# Side-chain substitutions in a minibinder against a Micromonospora PH domain protein

The starting design was a helical minibinder of 88 residues, modelled against the strands and adjoining loops of its target, a low molecular weight protein antigen 6 PH domain-containing protein from Micromonospora. All structures and outcomes here were computed, and none was measured.

Target sequence: MHSVVSRVFVDDIGINLVYVAGTALYRWPEIANVSVQAWLLPPENQRFVELDISHVSGEFVTASELFEGFFETVAAVAAQAGARLPDLSTLDPSDGAVQIYP

Starting binder sequence: DAKRDLLRRMQFFLYILGQEGEDDLLEKFGEASGPIFTRNKIEADLLEKALAYAQEFQRKRPDDENAGTVAVLADAIRDMIAAVRAAQ

Folding the sequences together gives this model.
């Protein structure tokens, strides 16, 4: 059960992502947008909630509920912006991307 | 778009590999896909390696419950390789 787990977390500097082989740090002043979205993955159509983090340069990274720390991170990012935490359990793909930061 | 779809499928495959205890494939696929995830570095050489590891899973576990999902991932990687090479 100790398979490698991707992880996402927030600190004073920004949003940190730890992938199997690599890391990314998106610093708060350089983040253009953070949004949440539900999507279905064909062919099984399993539902996932995704965090999409866009950099001012046009680059982006994503995390999903498969990442350790995902739900805590969504809440922390919304709090950073003074935004209300959306109800992730009711997001539908037709809702599109819901911005939570800035 | 096709890039985000590929990233989603790669993330789910890493999860599958971890859940099924495929530590060697997880490390190898993670190494090939890491630059794509962290630096948006979509290169044919990296995609070819990722494809080879997805195909290795298919050969090793042909009756796996996720076999269909991995087949779709392999097709998505092939399509992206073709798109990258056509843009050169």
């Amino acid at each position: 059960m100790h398979s490698v787990v991707s992880r996402v977390f927030v600190d004073d500097i920004g949003i940190n992502l730890v992938y199997v082989a690599g890391t990314a740090l998106y610093r708060w002043p350089e983040i253009a947008n953070v949004s949440v979205q539900a999507w279905l993955l064909p062919p099984e159509n399993q539902r996932f909630v995704e965090l999409d983090i866009s950099h001012v340069s046009g680059e982006f990274v994503t995390a999903s509920e498969l990442f350790e720390g995902f739900f805590e991170t969504v809440a922390a990012v919304a709090a950073q912006a003074g935004a209300r935490l959306p109800d992730l359990s009711t997001l539908d793909p037709s809702d599109g991307a819901v911005q939570i930061y800035p | 778009d096709a890039k985000r779809d590929l990233l989603r499928r790669m993330q789910f495959f890493l999860y599958i590999l971890g859940q099924e205890g495929e530590d060697d494939l997880l490390e190898k696929f993670g190494e090939a896909s890491g630059p794509i995830f962290t630096r948006n570095k979509i290169e044919a050489d990296l995609l070819e390696k990722a494809l080879a590891y997805a195909q290795e899973f298919q050969r090793k576990r042909p009756d796996d419950e996720n076999a269909g999902t991995v087949a779709v991932l392999a097709d998505a990687i092939r399509d992206m390789i073709a798109a990258v090479r056509a843009a050169q």

Binder helix 1 supplied most of the interface, lying against target W39, L41, F48, F60, L66 and F67 and forming salt bridges with target E50 and D52. Helix 2 sat near target Y19, and helix 4 reached target P43 and E44.

Each round modified the template, the best design up to that point. Residues belong to the binder unless labelled as target residues.

## Round 1: G34F

G34, in helix 2, only grazed target A21. Phenylalanine was predicted to stabilize the complex greatly and entered the template. Its ring packed against target Y19, A21, G22 and T23, probably covering surface that glycine had left open. Replacing glycine may also have steadied the helix.

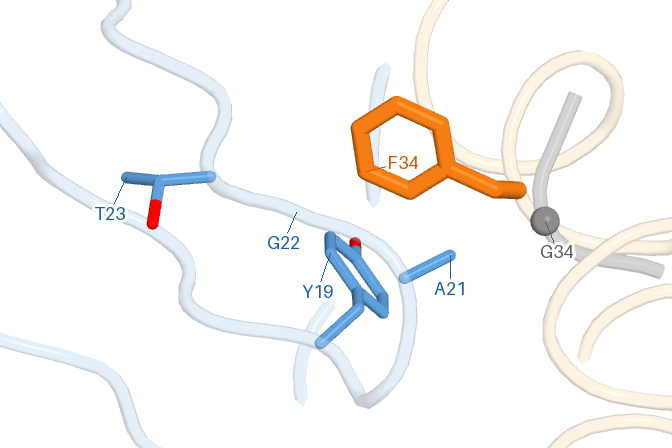
G34F beside target Y19, A21, G22 and T23, with the old residue in gray, the new in orange and the target's in blue. Dashes in these pictures mark polar contacts in a single prediction; the text counts only contacts that most of the models share.

## Round 2: L7K

L7, in helix 1, rested on target F60. Predicted binding was weaker with lysine, which scarcely reached the ring, and N40 also lost its contacts with target F60. A charged side chain probably suited this nonpolar spot poorly.

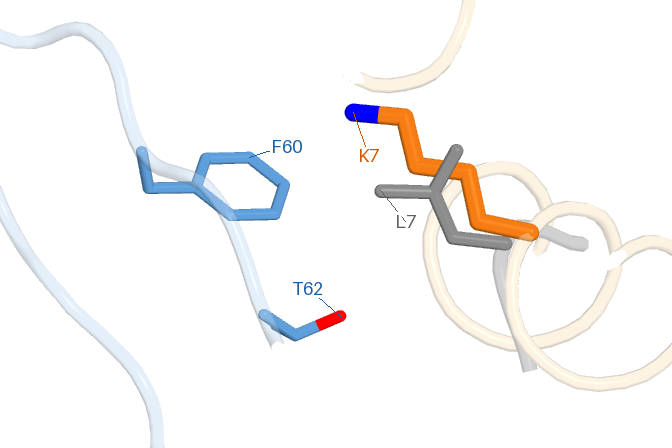
L7K near target F60 and T62.

## Round 3: L14W+T38S

L14, in helix 1, brushed target V5, while T38, in helix 2, packed against target Y19 and A24. The pair came out behind in the prediction. Tryptophan reached target Y19 and V20, but serine made only glancing contacts and Q11 lost its hydrogen bonding to target T62. Either substitution could have been responsible.

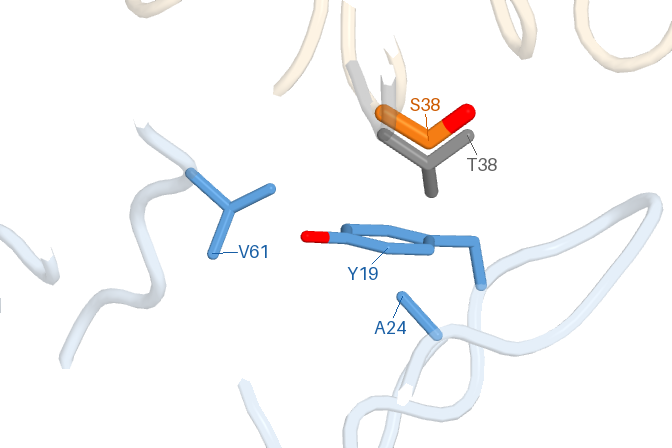
T38S with target Y19, A24 and V61.

## Round 4: L7V

The leucine against target F60 was shortened to valine. This was predicted to be tolerated, without displacing the template. Valine touched target F60 and T62 only lightly, suggesting that close packing here was not essential.

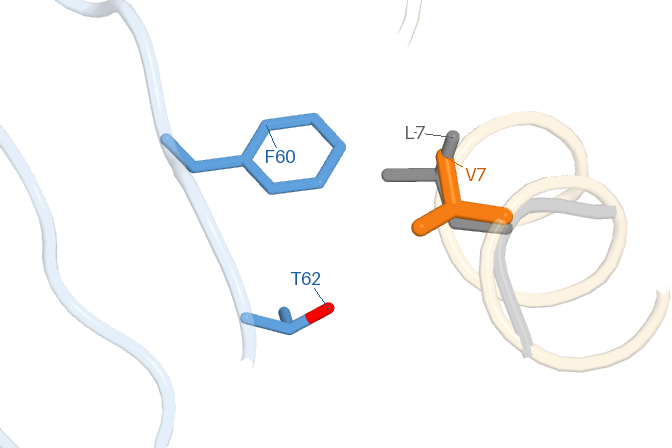
L7V beside target F60 and T62.

## Round 5: F37L

F37, in helix 2, lay against target Y19. Leucine left predicted binding about the same, and the template stood. The contact persisted, so it apparently did not require an aromatic ring.

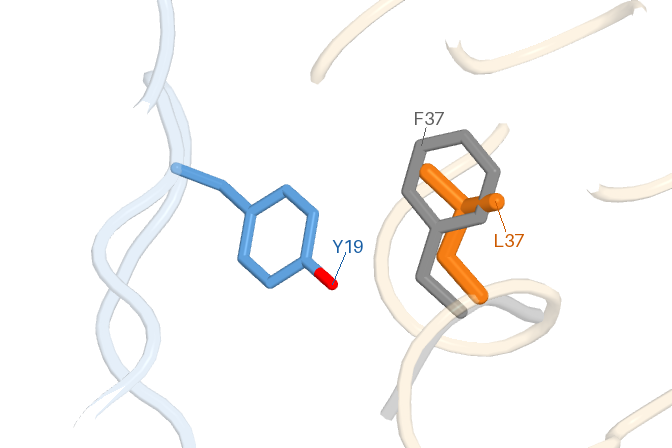
F37L next to target Y19.

## Round 6: L26M

L26, in helix 2, contacted target V5 and V20. Methionine came out level in the prediction and was not adopted. It kept target V5 and traded target V20 for target S3, seemingly an even exchange.

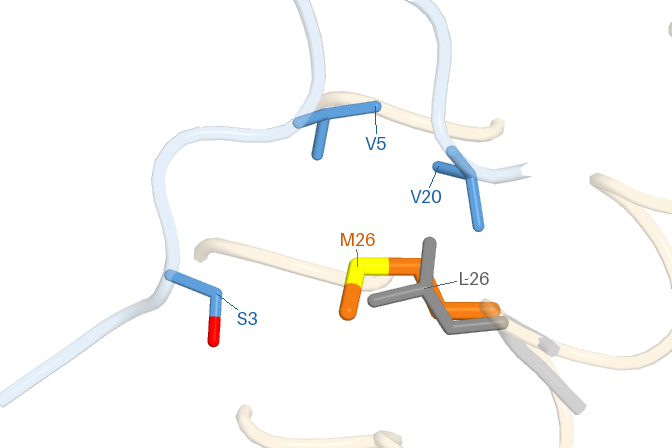
L26M among target S3, V5 and V20.

## Round 7: R39Y

R39, in helix 2, made marginal contact with target E59. Tyrosine was predicted to destabilize the complex. Its contact was equally marginal, and N40 stopped packing against target F60. Removing a positive charge near the glutamate may have contributed.

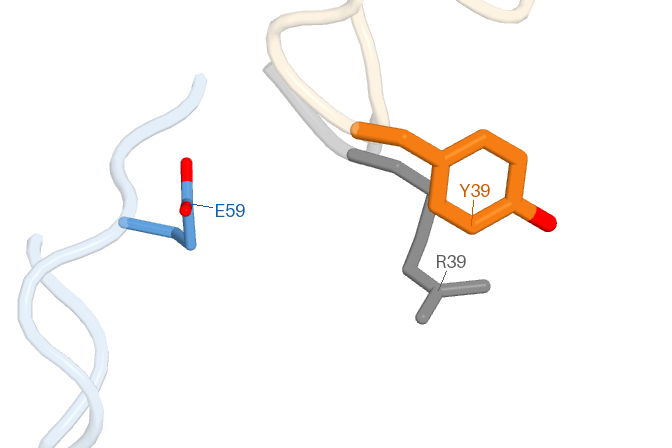
R39Y near target E59.

## Round 8: L7Y

Tyrosine replaced the leucine resting on target F60. The prediction showed neither gain nor loss, so leucine stayed. Tyrosine packed against the same ring, suggesting room for uncharged side chains of several sizes.

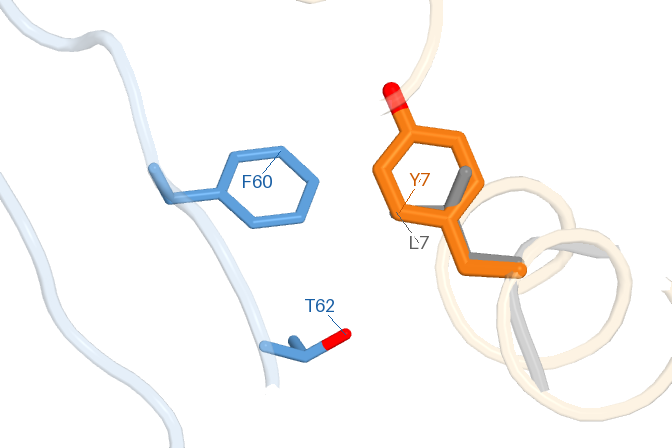
L7Y with target F60 and T62.

## Round 9: R8L+R39K

R8, in helix 1, lay against target W39 and formed a salt bridge with target E50, while R39 grazed target E59. Together the substitutions gave a predicted loss. Lysine preserved the charge and light contact at position 39, whereas leucine kept target W39 but gave up the salt bridge. The latter seemed the likelier cause, though it was not tested alone.

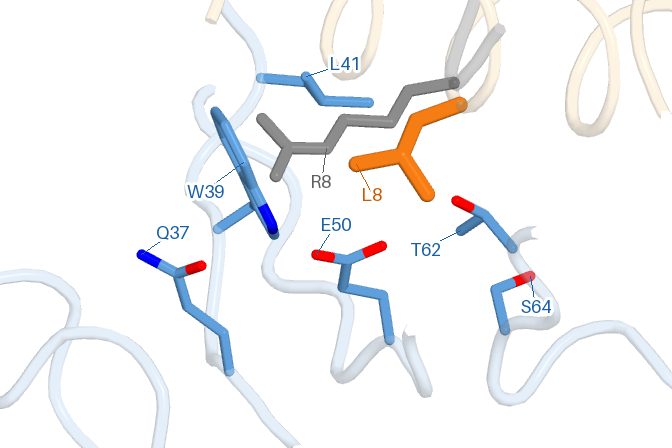
R8L with target W39, L41 and E50.

## Round 10: R8I+Y15F

R8, the partner of target W39 and E50, was replaced along with Y15, which met target L66 from the same helix. The combination was predicted to be damaging. Phenylalanine retained its contact and isoleucine packed against target W39 and L41, but the salt bridge vanished. As in round 9, F12 also lost target L41. Both rounds pointed toward a need for R8 without isolating it.

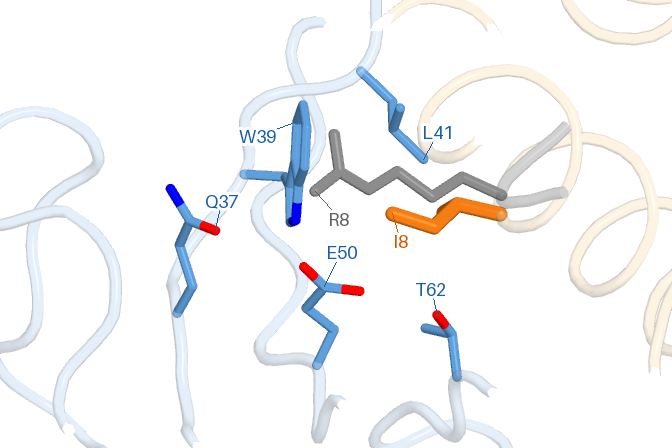
R8I beside target W39, L41 and E50.

## Round 11: R9L

R9, in helix 1, packed against target L41 and hydrogen-bonded to the backbone of target P42. Leucine came out ahead in the prediction and was carried forward. It touched both only lightly, but T69 in helix 4 took up equivalent contacts, and V72 met target P42. The smaller residue may have let helix 4 settle against this loop.

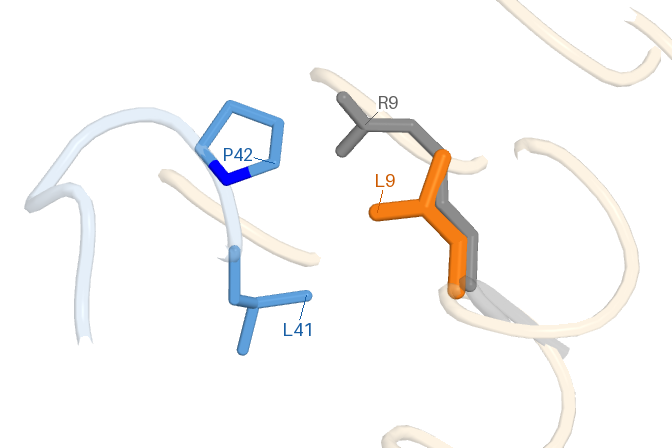
R9L near target L41 and P42.

## Round 12: N40Y

N40, in the loop after helix 2, lay against target F60 and hydrogen-bonded to its backbone. With tyrosine, predicted binding was weaker. The ring packed against target E59 instead, probably a poor replacement for the short amide's hydrogen bond.

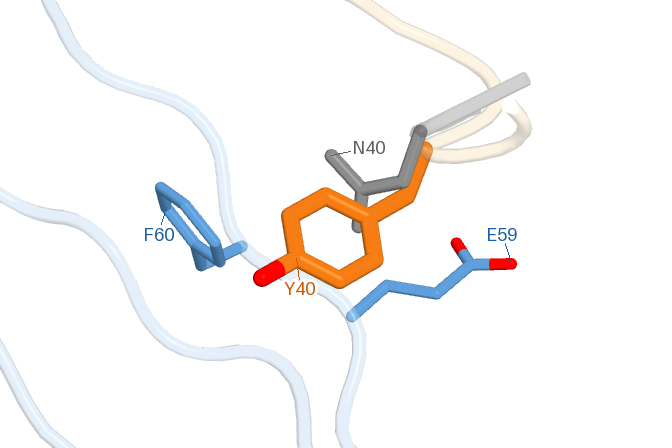
N40Y with target E59 and F60.

## Round 13: L7V+F37L

L7 and F37 rested on target F60 and Y19, respectively. Changing both was predicted to be advantageous, and the pair joined the template. Each position kept its partner, while K3 gained contact with target F60 and Q11 a hydrogen bond to target Y19. Each substitution alone had been neutral on the earlier template, so the benefit may have depended on their combination or on R9L.

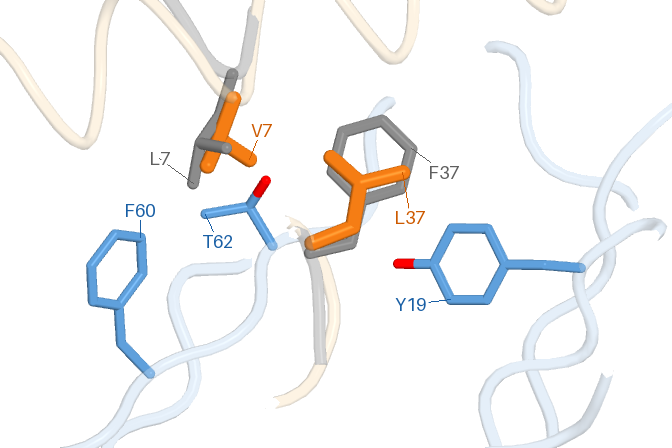
L7V+F37L with target Y19, F60 and T62.

## Round 14: L46A

L46, in helix 3, had no persistent contact with the target. Alanine was predicted to be tolerated but was not kept. It made no lasting contact either, consistent with a position outside the interface.

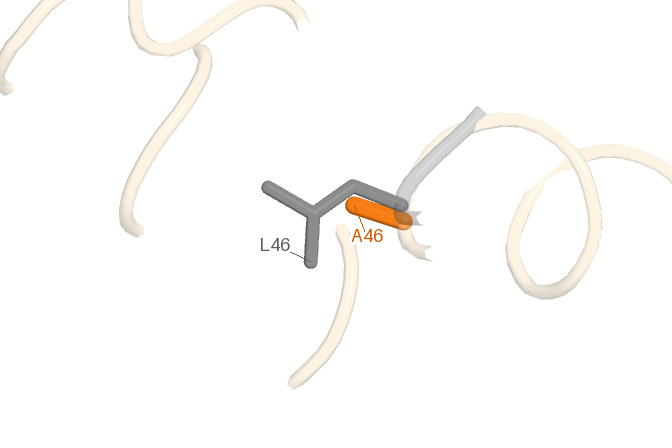
L46A, with no target residue near enough to show.

## Round 15: F34L

F34 covered target Y19, A21, G22 and T23. Leucine finished about even in the prediction, leaving the template unchanged. It retained all but target T23, so a smaller nonpolar group apparently sufficed.

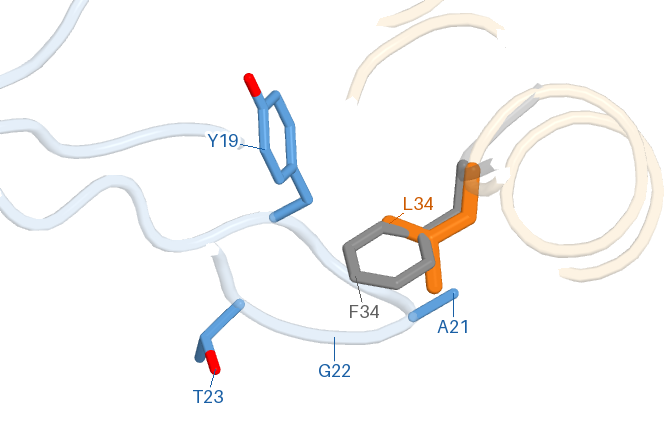
F34L against target Y19, A21, G22 and T23.

## Round 16: Q11N

Q11, in helix 1, hydrogen-bonded to target Y19 and T62 and packed against target F67. Asparagine brought a predicted gain and became part of the template. It gave up target Y19, kept the other contacts and added a hydrogen bond to the backbone of target T62. The shorter amide probably fitted this strand better.

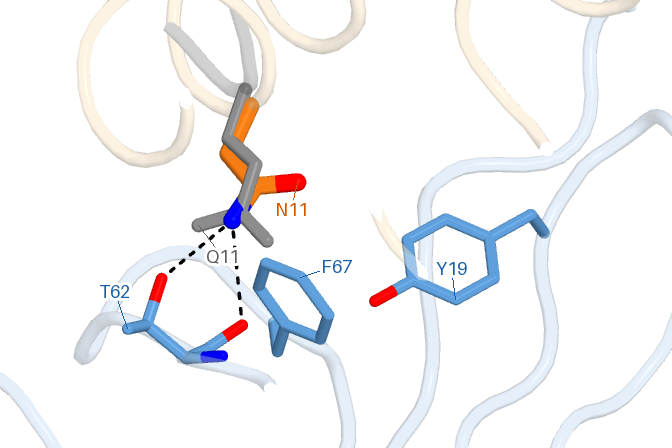
Q11N among target Y19, T62 and F67.

## Round 17: F34H

Histidine replaced the phenylalanine lying over target Y19, A21, G22 and T23. Predicted binding changed little, and phenylalanine remained. Histidine made the same contacts as leucine had, suggesting that occupying this space mattered more than the exact chemistry.

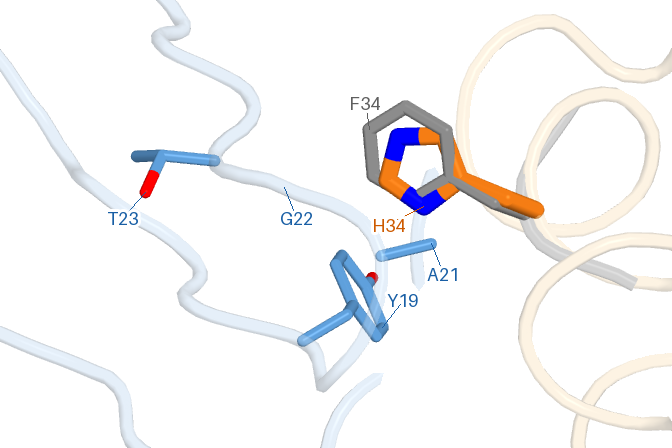
F34H beside target Y19, A21, G22 and T23.

## Round 18: L26I

In this template, L26 packed against target V20. Isoleucine was neutral in the prediction and was not carried forward. It reached target V5 as well, but hydrogen bonds from helix 1 to target Q37 and W39 disappeared, possibly offsetting the added contacts.

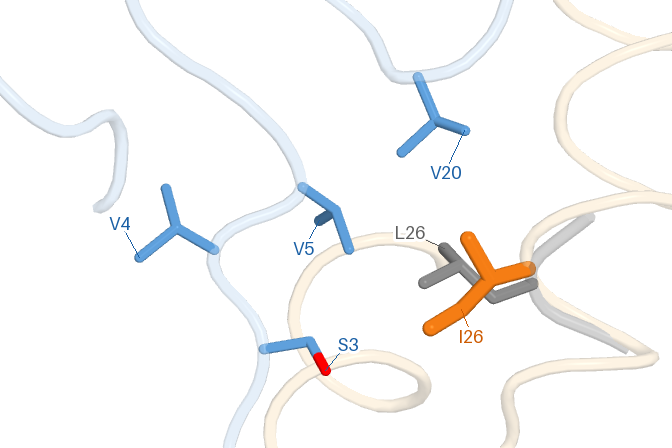
L26I near target S3, V4, V5 and V20.

## Round 19: R4M+G18S

In helix 1, R4 formed a salt bridge with target D52, hydrogen-bonded to target S54 and lay against target F60, while G18 skimmed target S3. The pair came out level in the prediction, and the template was retained. Methionine packed against target D52 and F60, and serine made only faint contacts. This salt bridge appeared dispensable, although compensation by serine could not be excluded.

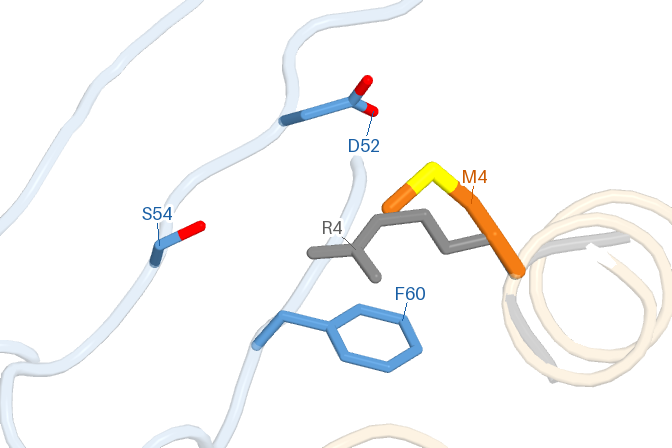
R4M with target D52, S54 and F60.

## The final design

The best design was the template from round 16, carrying L7V+R9L+Q11N+G34F+F37L. Its predicted binding was far stronger than that of the start, and its interface was modelled with confidence.

Final binder sequence: DAKRDLVRLMNFFLYILGQEGEDDLLEKFGEASFPILTRNKIEADLLEKALAYAQEFQRKRPDDENAGTVAVLADAIRDMIAAVRAAQ

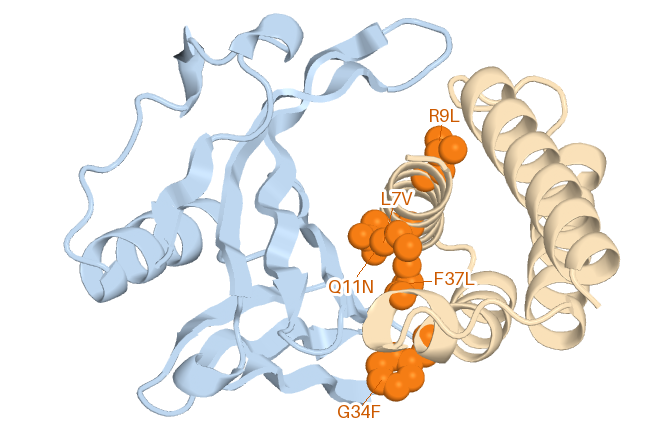
The final complex, with the target in pale blue, the binder in pale orange and side chains that differ from the start as orange spheres.

## What this target wants from a binder

The predictions favored a substantial side chain at binder position 34, over target Y19, A21 and G22. Phenylalanine far outperformed glycine, and leucine or histidine served about as well as phenylalanine. Nearby, position 37 accepted leucine or phenylalanine against target Y19. Position 7, facing target F60, suited an uncharged residue such as valine, leucine or tyrosine, and position 9 did better with leucine than arginine.

Among polar contacts, the predictions favored asparagines at positions 11 and 40, bonded to the backbone of target T62 and F60, and probably arginine at position 8, paired with target E50. F12 and Y15 covered the nonpolar surface around target L41, F48 and L66, though neither was varied alone.

The choices to avoid, as modelled, were glycine at 34, lysine at 7 and tyrosine at 39 or 40. Nonpolar replacements for R8 and the combination L14W+T38S also looked unfavorable, but that evidence came only from paired substitutions.